The target is the biopolymer transporter ExbD from the Bacteroidota/Chlorobiota group: MESTSEMQRGVENPDIIDLITPDPTSGEVVLLIIEERPWGSDKNQLVQFDEKLNRYLAYILDGFLGRQYPQYENTPVRIQIDCVDEPTDERSLRFLEGVGMVCEQNGIGFRVRTV

The starting antibody Fv, with heavy (HC) and light (LC) chains each numbered sequentially: VH: QVQLVQSGAEVKKPGSSVKVSCKASGYPFPPFIIHWVRQAPGQGLEWIGYIALLNDVTEYNQKFKDKATITADESTNTAYMELSSLRSEDTAVYYCARFLANASYWGQGTLVTVSS VL: DIQMTQSPSTLSASVGDRVTITCSASSSVYLLHWYQQKPGKAPKLLIYTASKLQSGVPARFSGSGSGTEFTLTISSLQPDDFATYYCHQYRISYWTFGQGTKVEVK

A model of the two together, with the target as the first chain:
């Protein structure tokens, strides 16, 4: 019935988990958020991040991750943002600090990596 | 810890306007997005809209687009909501609220009473 | 625009009763939260993401459901639980609340 189409990944699409991959070095399963826009370049960026992160947290905390991937049911989880430049503006930095605290309160790892 | 403190109760005449403030505090994590919610006496919660304090990005519930104007002063971490052409059915408690990831913060509410 | 319908609108119950409140959405909802509100007070978050209890919320509260049907349960009603309960969905810059369920003394 419905033809398959590729879902656009990235922060602007809160309906998908961009990538799920194990990290054998840390033993975590990584739920990756892809941000290809420079920090501060889009007025909607932080609102979109808020929605995307709520989606990721729900996926982890409601147990959907463990049901969809039983091999990860007892695996520690990290949320990671892969971005094209380092966040240097005060607002992005404060937002990311808040996210890190929420992740920590829920036993979820958090990392921002520039690629 | 994040706190949202709203301006005090208002009594207004029909046809006038009112501006409610909502000041965010609790660095280093001030809310970047402030939502406004209305609750008429004995009624449920209705979402009015939001503002992102960063850059004036706003969204409104279509029901309130001609009634409410949401603004902000980033330098004071304060959001404002102005209600225009007040009528008696605009009598309600107005809340500001924030949701970051899975955390919810609400102001104490501002009662706006519209009576002749 | 997603519509949220709670059932029942009003519920009379006694201390010790099991209370069940449902929330139905007009389309799929992923970020669904439950709030408790007492007169003169702001809403208080009880359950986030359908089933996760907020810190400090008693274990007698539980949530379940996914997609379009969600349930809040109070396993043994306590005097402090007489209040109004709201479901809340959050999707792409819009909040939608159910109309509320008032739980009152029988």
């Amino acid at each position: 019935m419905e033809s398959t189409s590729e879902m656009q990944r990235g922060v602007e699409n809160p309906d998908i988990i961009d990538l799920i991959t194990p990290d054998p070095t840390s033993g975590e399963v990584v739920l990756l958020i892809i941000e290809e826009r420079p920090w501060g370049s889009d007025k909607n960026q932080l609102v979109q991040f808020d929605e995307k992160l709520n989606r990721y947290l729900a996926y982890i905390l409601d147990g959907f991750l463990g049901r969809q991937y039983p091999q990860y049911e007892n695996t520690p989880v990290r949320i990671q943002i892969d971005c094209v430049d380092e966040p240097t503006d005060e607002r992005s930095l404060r937002f990311l600090e808040g996210v890190g605290m929420v992740c920590e309160q829920n036993g979820i790892g958090f990392r921002v990596r520039t690629v | 810890q994040v706190q949202l403190v709203q301006s005090g109760a208002e009594v207004k005449k029909p046809g006038s306007s009112v501006k409610v403030s909502c000041k965010a505090s609790g660095y280093p994590f001030p809310p970047f997005i402030i939502h406004w919610v209305r609750q008429a006496p004995g009624q449920g919660l209705e979402w009015i809209g939001y503002i992102a304090l960063l850059n004036d990005v706003t969204e409104y519930n279509q029901k309130f687009k001609d009634k409410a104007t949401i603004t902000a002063d980033e330098s004071t971490n304060t959001a404002y909501m102005e209600l225009s052409s007040l009528r008696s059915e605009d009598t309600a408690v107005y809340y500001c609220a924030r949701f970051l990831a899975n955390a919810s913060y609400w102001g104490q509410g501002t009662l706006v009473t519209v009576s002749s | 625009d997603i519509q949220m319908t709670q059932s029942p609108s009003t519920l009379s119950a006694s201390v010790g009763d099991r209370v069940t409140i449902t929330c139905s959405a007009s389309s799929s909802v992923y970020l669904l939260h439950w709030y408790q509100q007492k007169p003169g007070k702001a809403p208080k978050l009880l359950i986030y993401t359908a089933s996760k209890l907020q810190s400090g919320v008693p274990a007698r509260f539980s949530g379940s459901g996914s997609g379009t049907e969600f349930t809040l349960t109070i396993s043994s009603l306590q005097p402090d639980d007489f209040a109004t309960y709201y479901c809340h969905q959050y999707r792409i810059s819009y909040w939608t609340f159910g109309q509320g369920t008032k739980v009152e003394v029988k």

All structures and binding changes here are computed predictions, not laboratory measurements.

The first trial changes HC proline 30 to glutamine and HC leucine 54 to valine. The proline grazes target Arg94, and the leucine rests on target Arg91. The binder's predicted grip is thereby loosened. No reliable pose emerges to explain why, and the starting design remains the parent, the design to beat.

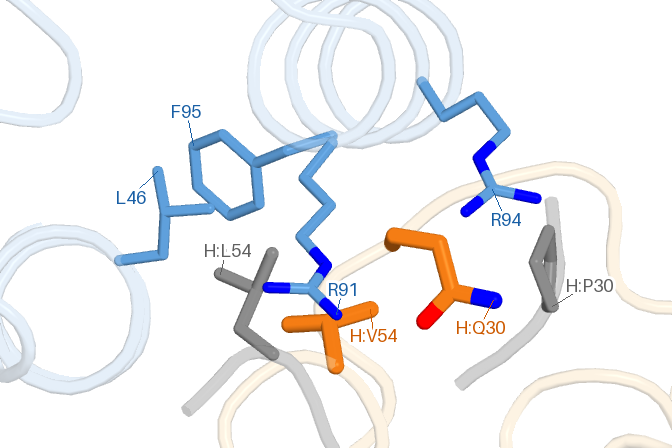
HC leucine 54 to valine and proline 30 to glutamine near target Arg91 and Arg94, with old side chains gray, new ones orange and target residues blue. In every panel, a dashed line is a polar contact in that particular model; the description keeps to bonds found in a majority of the models.

Next come HC tyrosine 27 to leucine, asparagine 55 to isoleucine and asparagine 102 to histidine. HC Tyr27 has no steady contact, HC Asn55 hydrogen-bonds to the target's Lys43 backbone, and HC Asn102 brushes target Leu61, Val102 and Asn106. Once these are introduced, the modelled interaction weakens sharply. The complex cannot be placed confidently, and no single replacement can be blamed.

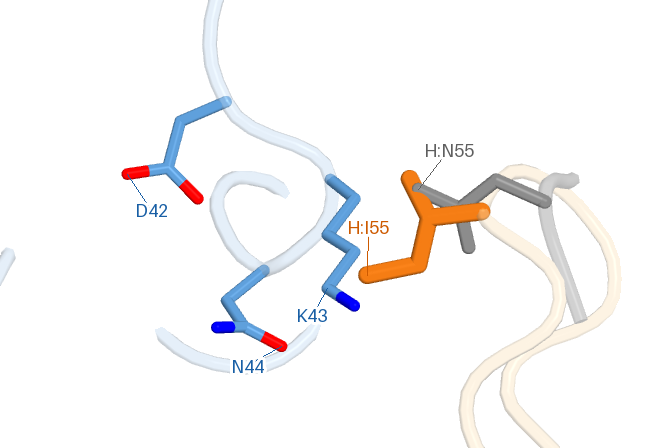
HC asparagine 55 to isoleucine, laid onto the parent's pose beside target Lys43.

LC isoleucine 92 to glycine removes a side chain that lies against target Glu51, a residue its backbone also hydrogen-bonds to. This variant is predicted to bind more tightly and becomes the parent. The backbone bond survives, and LC Thr49 gains contact with target Asp62. The backbone seems to be what matters here, and glycine may let the loop settle more comfortably.

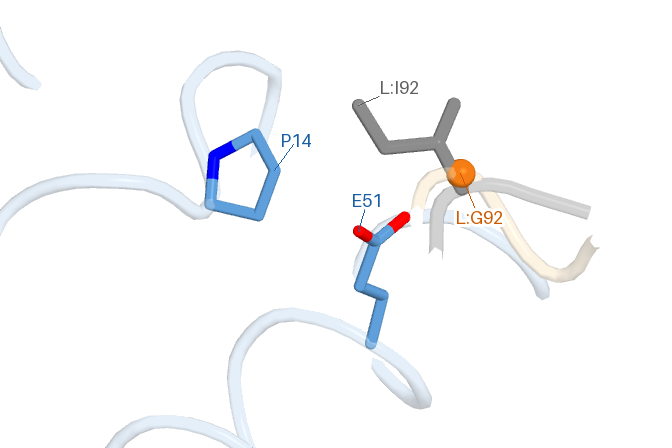
LC isoleucine 92 to glycine, with target Pro14 and Glu51.

The fourth trial pairs HC alanine 101 to arginine with LC tyrosine 30 to asparagine. The alanine touches target Leu57 and bonds through its backbone to target Asn54; the tyrosine contacts target Arg55, Ala58 and Phe64 and hydrogen-bonds to Asp62. Per the model, the pair probably lowers affinity greatly. No dependable pose results. Arginine may crowd the alanine's niche, though losing the aromatic ring could also matter.

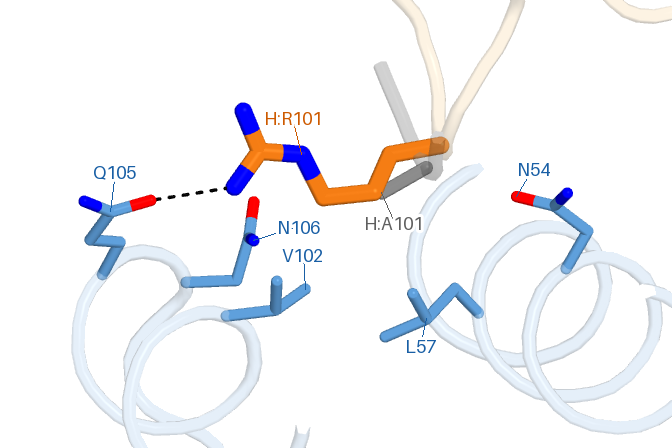
HC alanine 101 to arginine, with target Asn54, Leu57 and Val102.

The binder is next altered by HC leucine 54 to tryptophan. In this parent, the leucine meets target Phe95 and makes a backbone hydrogen bond to target Arg91. The predicted grip loosens. Tryptophan reaches target Leu46, Val47 and Arg91 but lacks that bond. HC Pro31 replaces HC Phe32 against target Phe95, and HC Phe29 leaves target Met101, suggesting that the larger ring displaces the neighbouring loop.

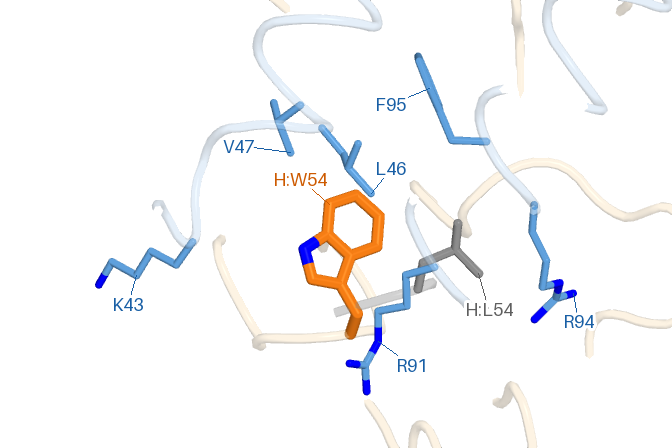
HC leucine 54 to tryptophan, with target Leu46, Val47, Arg91 and Phe95.

HC proline 28 to tryptophan comes with HC arginine 98 to lysine. The proline skims target Met101 and Gln105, while the arginine forms a salt bridge with target Asp50. Once both are in, the computed interaction weakens. Tryptophan makes only glancing contact, lysine loses the bridge, and HC Phe29 and Phe32 each lose packing. Lysine's shorter reach may be part of the cost.

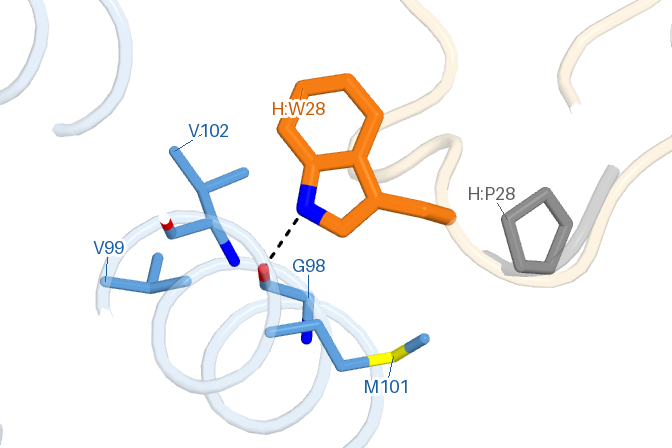
HC proline 28 to tryptophan near target Gly98 and Met101, with the parent laid onto the new pose.

The seventh trial changes LC leucine 31 to isoleucine and LC tyrosine 90 to histidine. The leucine lightly touches target Asn54 and Ala58; the tyrosine lies against target Asn54 and hydrogen-bonds to Asp50. This binder is expected to hold more loosely. Isoleucine settles against target Asn54, but histidine only grazes target Glu51, so losing the tyrosine's contacts is a plausible cause.

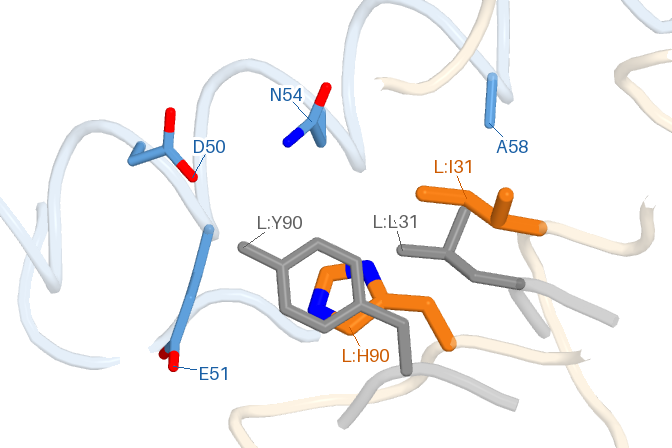
LC tyrosine 90 to histidine and leucine 31 to isoleucine, with target Asp50, Glu51 and Asn54.

HC phenylalanine 32 to proline joins LC leucine 31 to isoleucine and LC arginine 91 to aspartate. The phenylalanine sits against target Phe95 and Gly98, the leucine makes only light contact, and the arginine pairs with target Asp15. Per the model, affinity probably falls steeply. With no trustworthy pose, reasons are conjectural: proline removes an aromatic contact, and aspartate would face a like charge.

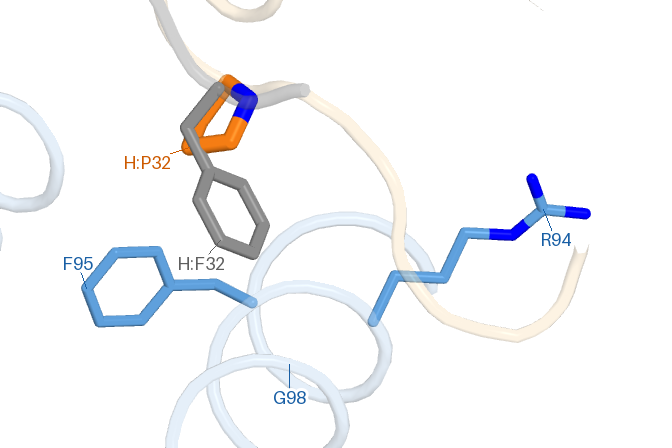
HC phenylalanine 32 to proline, with target Arg94, Phe95 and Gly98.

The binder is then altered by HC leucine 54 to asparagine, LC tyrosine 90 to lysine and LC glycine 92 to glutamate. The old residues hydrogen-bond to target Arg91, Asp50 and Glu51, respectively. The predicted grip becomes far looser, and the pose uncertain. Lost hydrophobic packing could contribute, as could repulsion between the new glutamate and target Glu51.

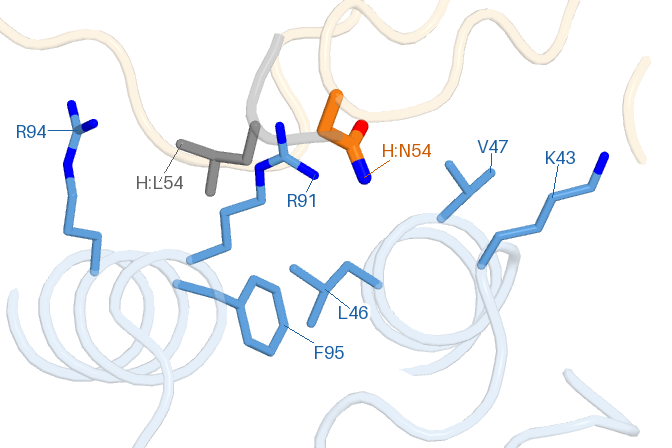
HC leucine 54 to asparagine, with target Arg91, Arg94 and Phe95.

The tenth trial combines HC leucine 100 to isoleucine, LC tyrosine 30 to phenylalanine and LC arginine 91 to lysine. The old residues contact, respectively, target Val102, the patch around Arg55, and Asp15. Once these are introduced, the modelled interaction persists about unaltered, and the parent stays. Lysine keeps the salt bridge, phenylalanine retains target Arg55 and Phe64, and isoleucine only skims its neighbours. Conserving charge and ring shape may explain the tolerance.

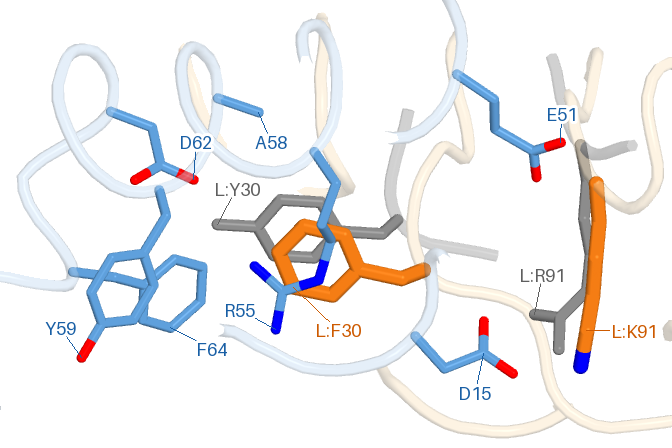
LC tyrosine 30 to phenylalanine and arginine 91 to lysine, with target Asp15, Arg55 and Phe64.

HC asparagine 55 to serine accompanies HC leucine 100 to phenylalanine. The asparagine bonds to the target's Lys43 backbone, and the leucine touches target Val102. The variant is predicted to bind more tightly and becomes the parent. Serine gives up the bond, but phenylalanine spreads across target Asp50, Leu53, Asn54, Leu57 and Val102, and HC Asp56 gains a salt bridge with target Arg91. The ring plausibly fills space between helices better than leucine or isoleucine, although neither replacement is tested alone.

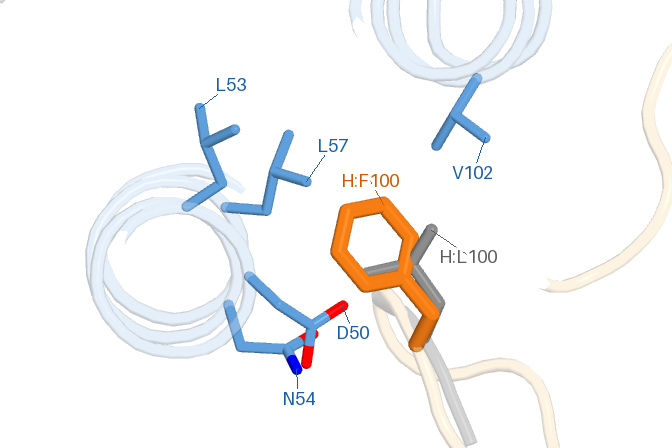
HC leucine 100 to phenylalanine, with target Leu53, Asn54, Leu57 and Val102.

HC aspartate 56 to tryptophan replaces the residue now bridging to target Arg91. Per the model, this probably lowers affinity. Tryptophan lies against the same arginine, and HC Phe29 picks up target Val102, but packing apparently does not repay the lost charge pairing.

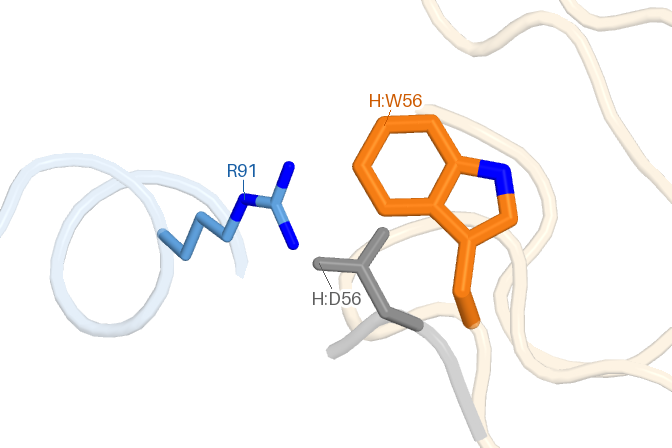
HC aspartate 56 to tryptophan, with target Arg91.

The thirteenth trial changes HC phenylalanine 32 to asparagine, aspartate 56 to tryptophan and asparagine 102 to tyrosine. The phenylalanine contacts target Asp50 and Phe95, the aspartate pairs with target Arg91, and the asparagine brushes target Leu61. The computed grip is thereby greatly loosened. HC Asn32 bonds to the target's Leu46 backbone and still meets Phe95, HC Tyr102 rests on target Leu61, and the tryptophan scarcely reaches target Arg91. Losing both the phenyl ring and the bridge may outweigh the gains.

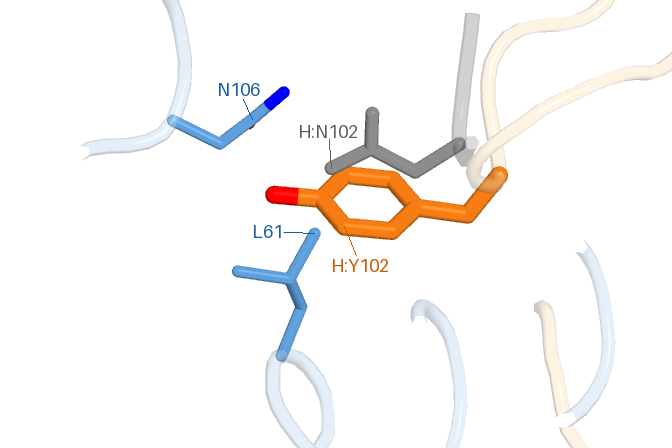
HC asparagine 102 to tyrosine, with target Leu61 and Asn106.

HC leucine 54 to tryptophan returns alongside LC tyrosine 30 to methionine and LC tyrosine 90 to phenylalanine. The leucine now contacts target Arg94 and Phe95, with its backbone bonded to Arg91. LC Tyr30 touches target Arg55, while LC Tyr90 both packs against and hydrogen-bonds to target Asn54. Once these are introduced, the predicted interaction strengthens, giving a new parent.

This time tryptophan keeps the backbone bond and covers target Arg91, Arg94 and Phe95. Phenylalanine stays against target Asn54, methionine makes little contact, and HC Asp56 loses its bridge. Since tryptophan alone fared worse in an earlier parent, its value probably depends on its surroundings, or the LC replacements supply the gain.

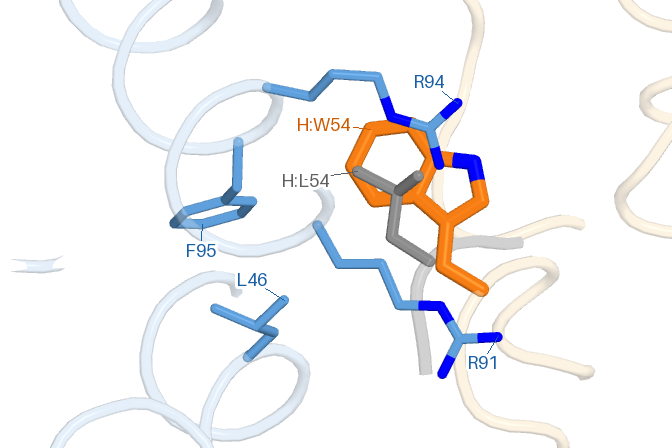
HC leucine 54 to tryptophan, with target Arg91, Arg94 and Phe95.

HC proline 28 to leucine alters a residue that now rests on target Met101. This binder is expected to hold the target more loosely. Leucine only grazes target Met101 and Gln105, and LC Thr49 leaves target Asp62. Proline's rigid ring may help shape this loop, which would also fit the earlier result with tryptophan here.

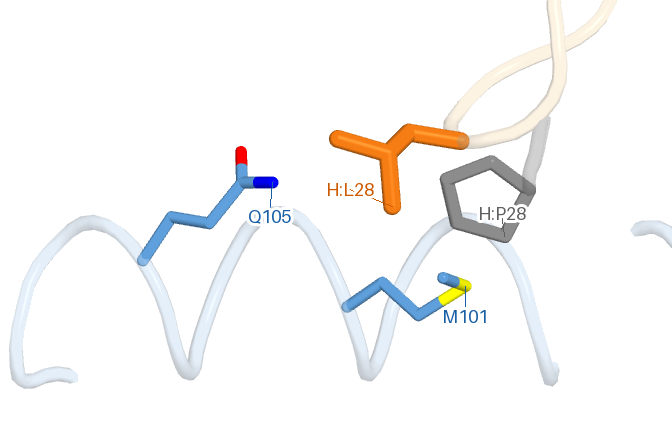
HC proline 28 to leucine, with target Met101 and Gln105.

HC leucine 53 to isoleucine comes with LC leucine 31 to isoleucine and LC arginine 91 to tyrosine. HC Leu53 has no steady contact, LC Leu31 brushes target Ala58, and the arginine pairs with target Asp15. Per the model, affinity probably changes little, so the parent stays. The Asp15 bridge disappears, as does one from HC Glu74 to target Arg94. However, LC Ile31 contacts target Asn54, Arg55 and Ala58, and LC Tyr48 hydrogen-bonds to target Asn106, so gains and losses may cancel.

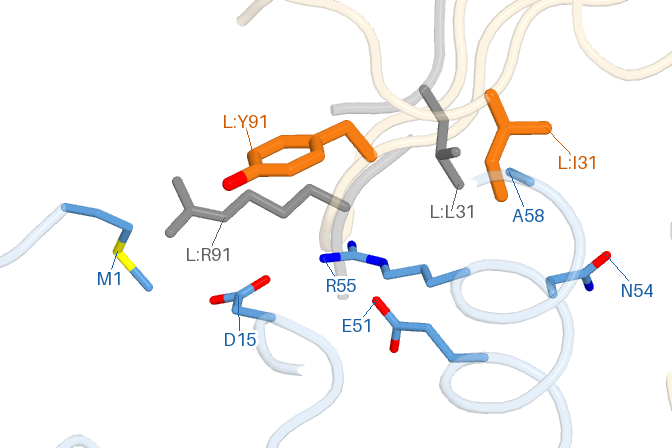
LC leucine 31 to isoleucine and arginine 91 to tyrosine, with target Asp15, Asn54 and Arg55.

The best design comes from the fourteenth trial and is predicted to bind far better than the start. It carries HC Trp54, Ser55 and Phe100 with LC Met30, Phe90 and Gly92.

Its sequence: VH: QVQLVQSGAEVKKPGSSVKVSCKASGYPFPPFIIHWVRQAPGQGLEWIGYIALWSDVTEYNQKFKDKATITADESTNTAYMELSSLRSEDTAVYYCARFFANASYWGQGTLVTVSS VL: DIQMTQSPSTLSASVGDRVTITCSASSSVMLLHWYQQKPGKAPKLLIYTASKLQSGVPARFSGSGSGTEFTLTISSLQPDDFATYYCHQFRGSYWTFGQGTKVEVK

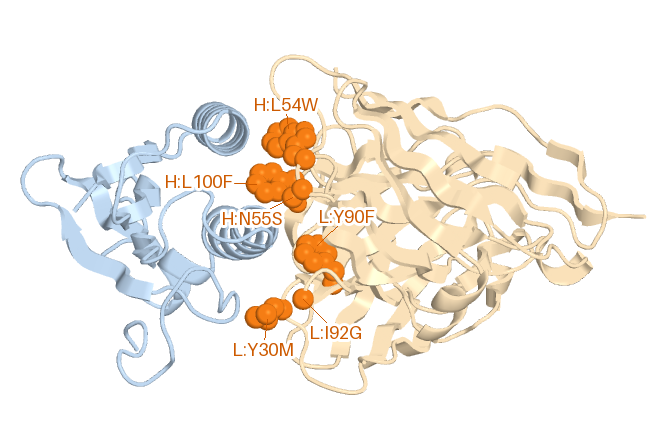
The final complex, with the target pale blue, the binder pale orange and side chains that differ from the start as orange spheres.

The predictions favor aromatic side chains against this target's helices: HC Phe100 across target Leu53, Leu57 and Val102, HC Phe32 against target Phe95, and LC phenylalanine or tyrosine 90 against target Asn54. Tryptophan suits HC 54 only in some settings, perhaps those preserving its backbone bond to target Arg91. Small residues appear to suit HC 101 and LC 92, whose backbones bond to target Asn54 and Glu51, and proline is preferred at HC 28.

They also favor complementary charge, with HC Arg98 facing target Asp50 and a basic LC 91 facing target Asp15, though the latter seems dispensable when other contacts compensate. They disfavor tryptophan at HC 56 and, on the less certain evidence of combined replacements, losing the ring at HC 32, a bulky residue at HC 101, histidine or lysine at LC 90, and acidic residues at LC 91 or 92.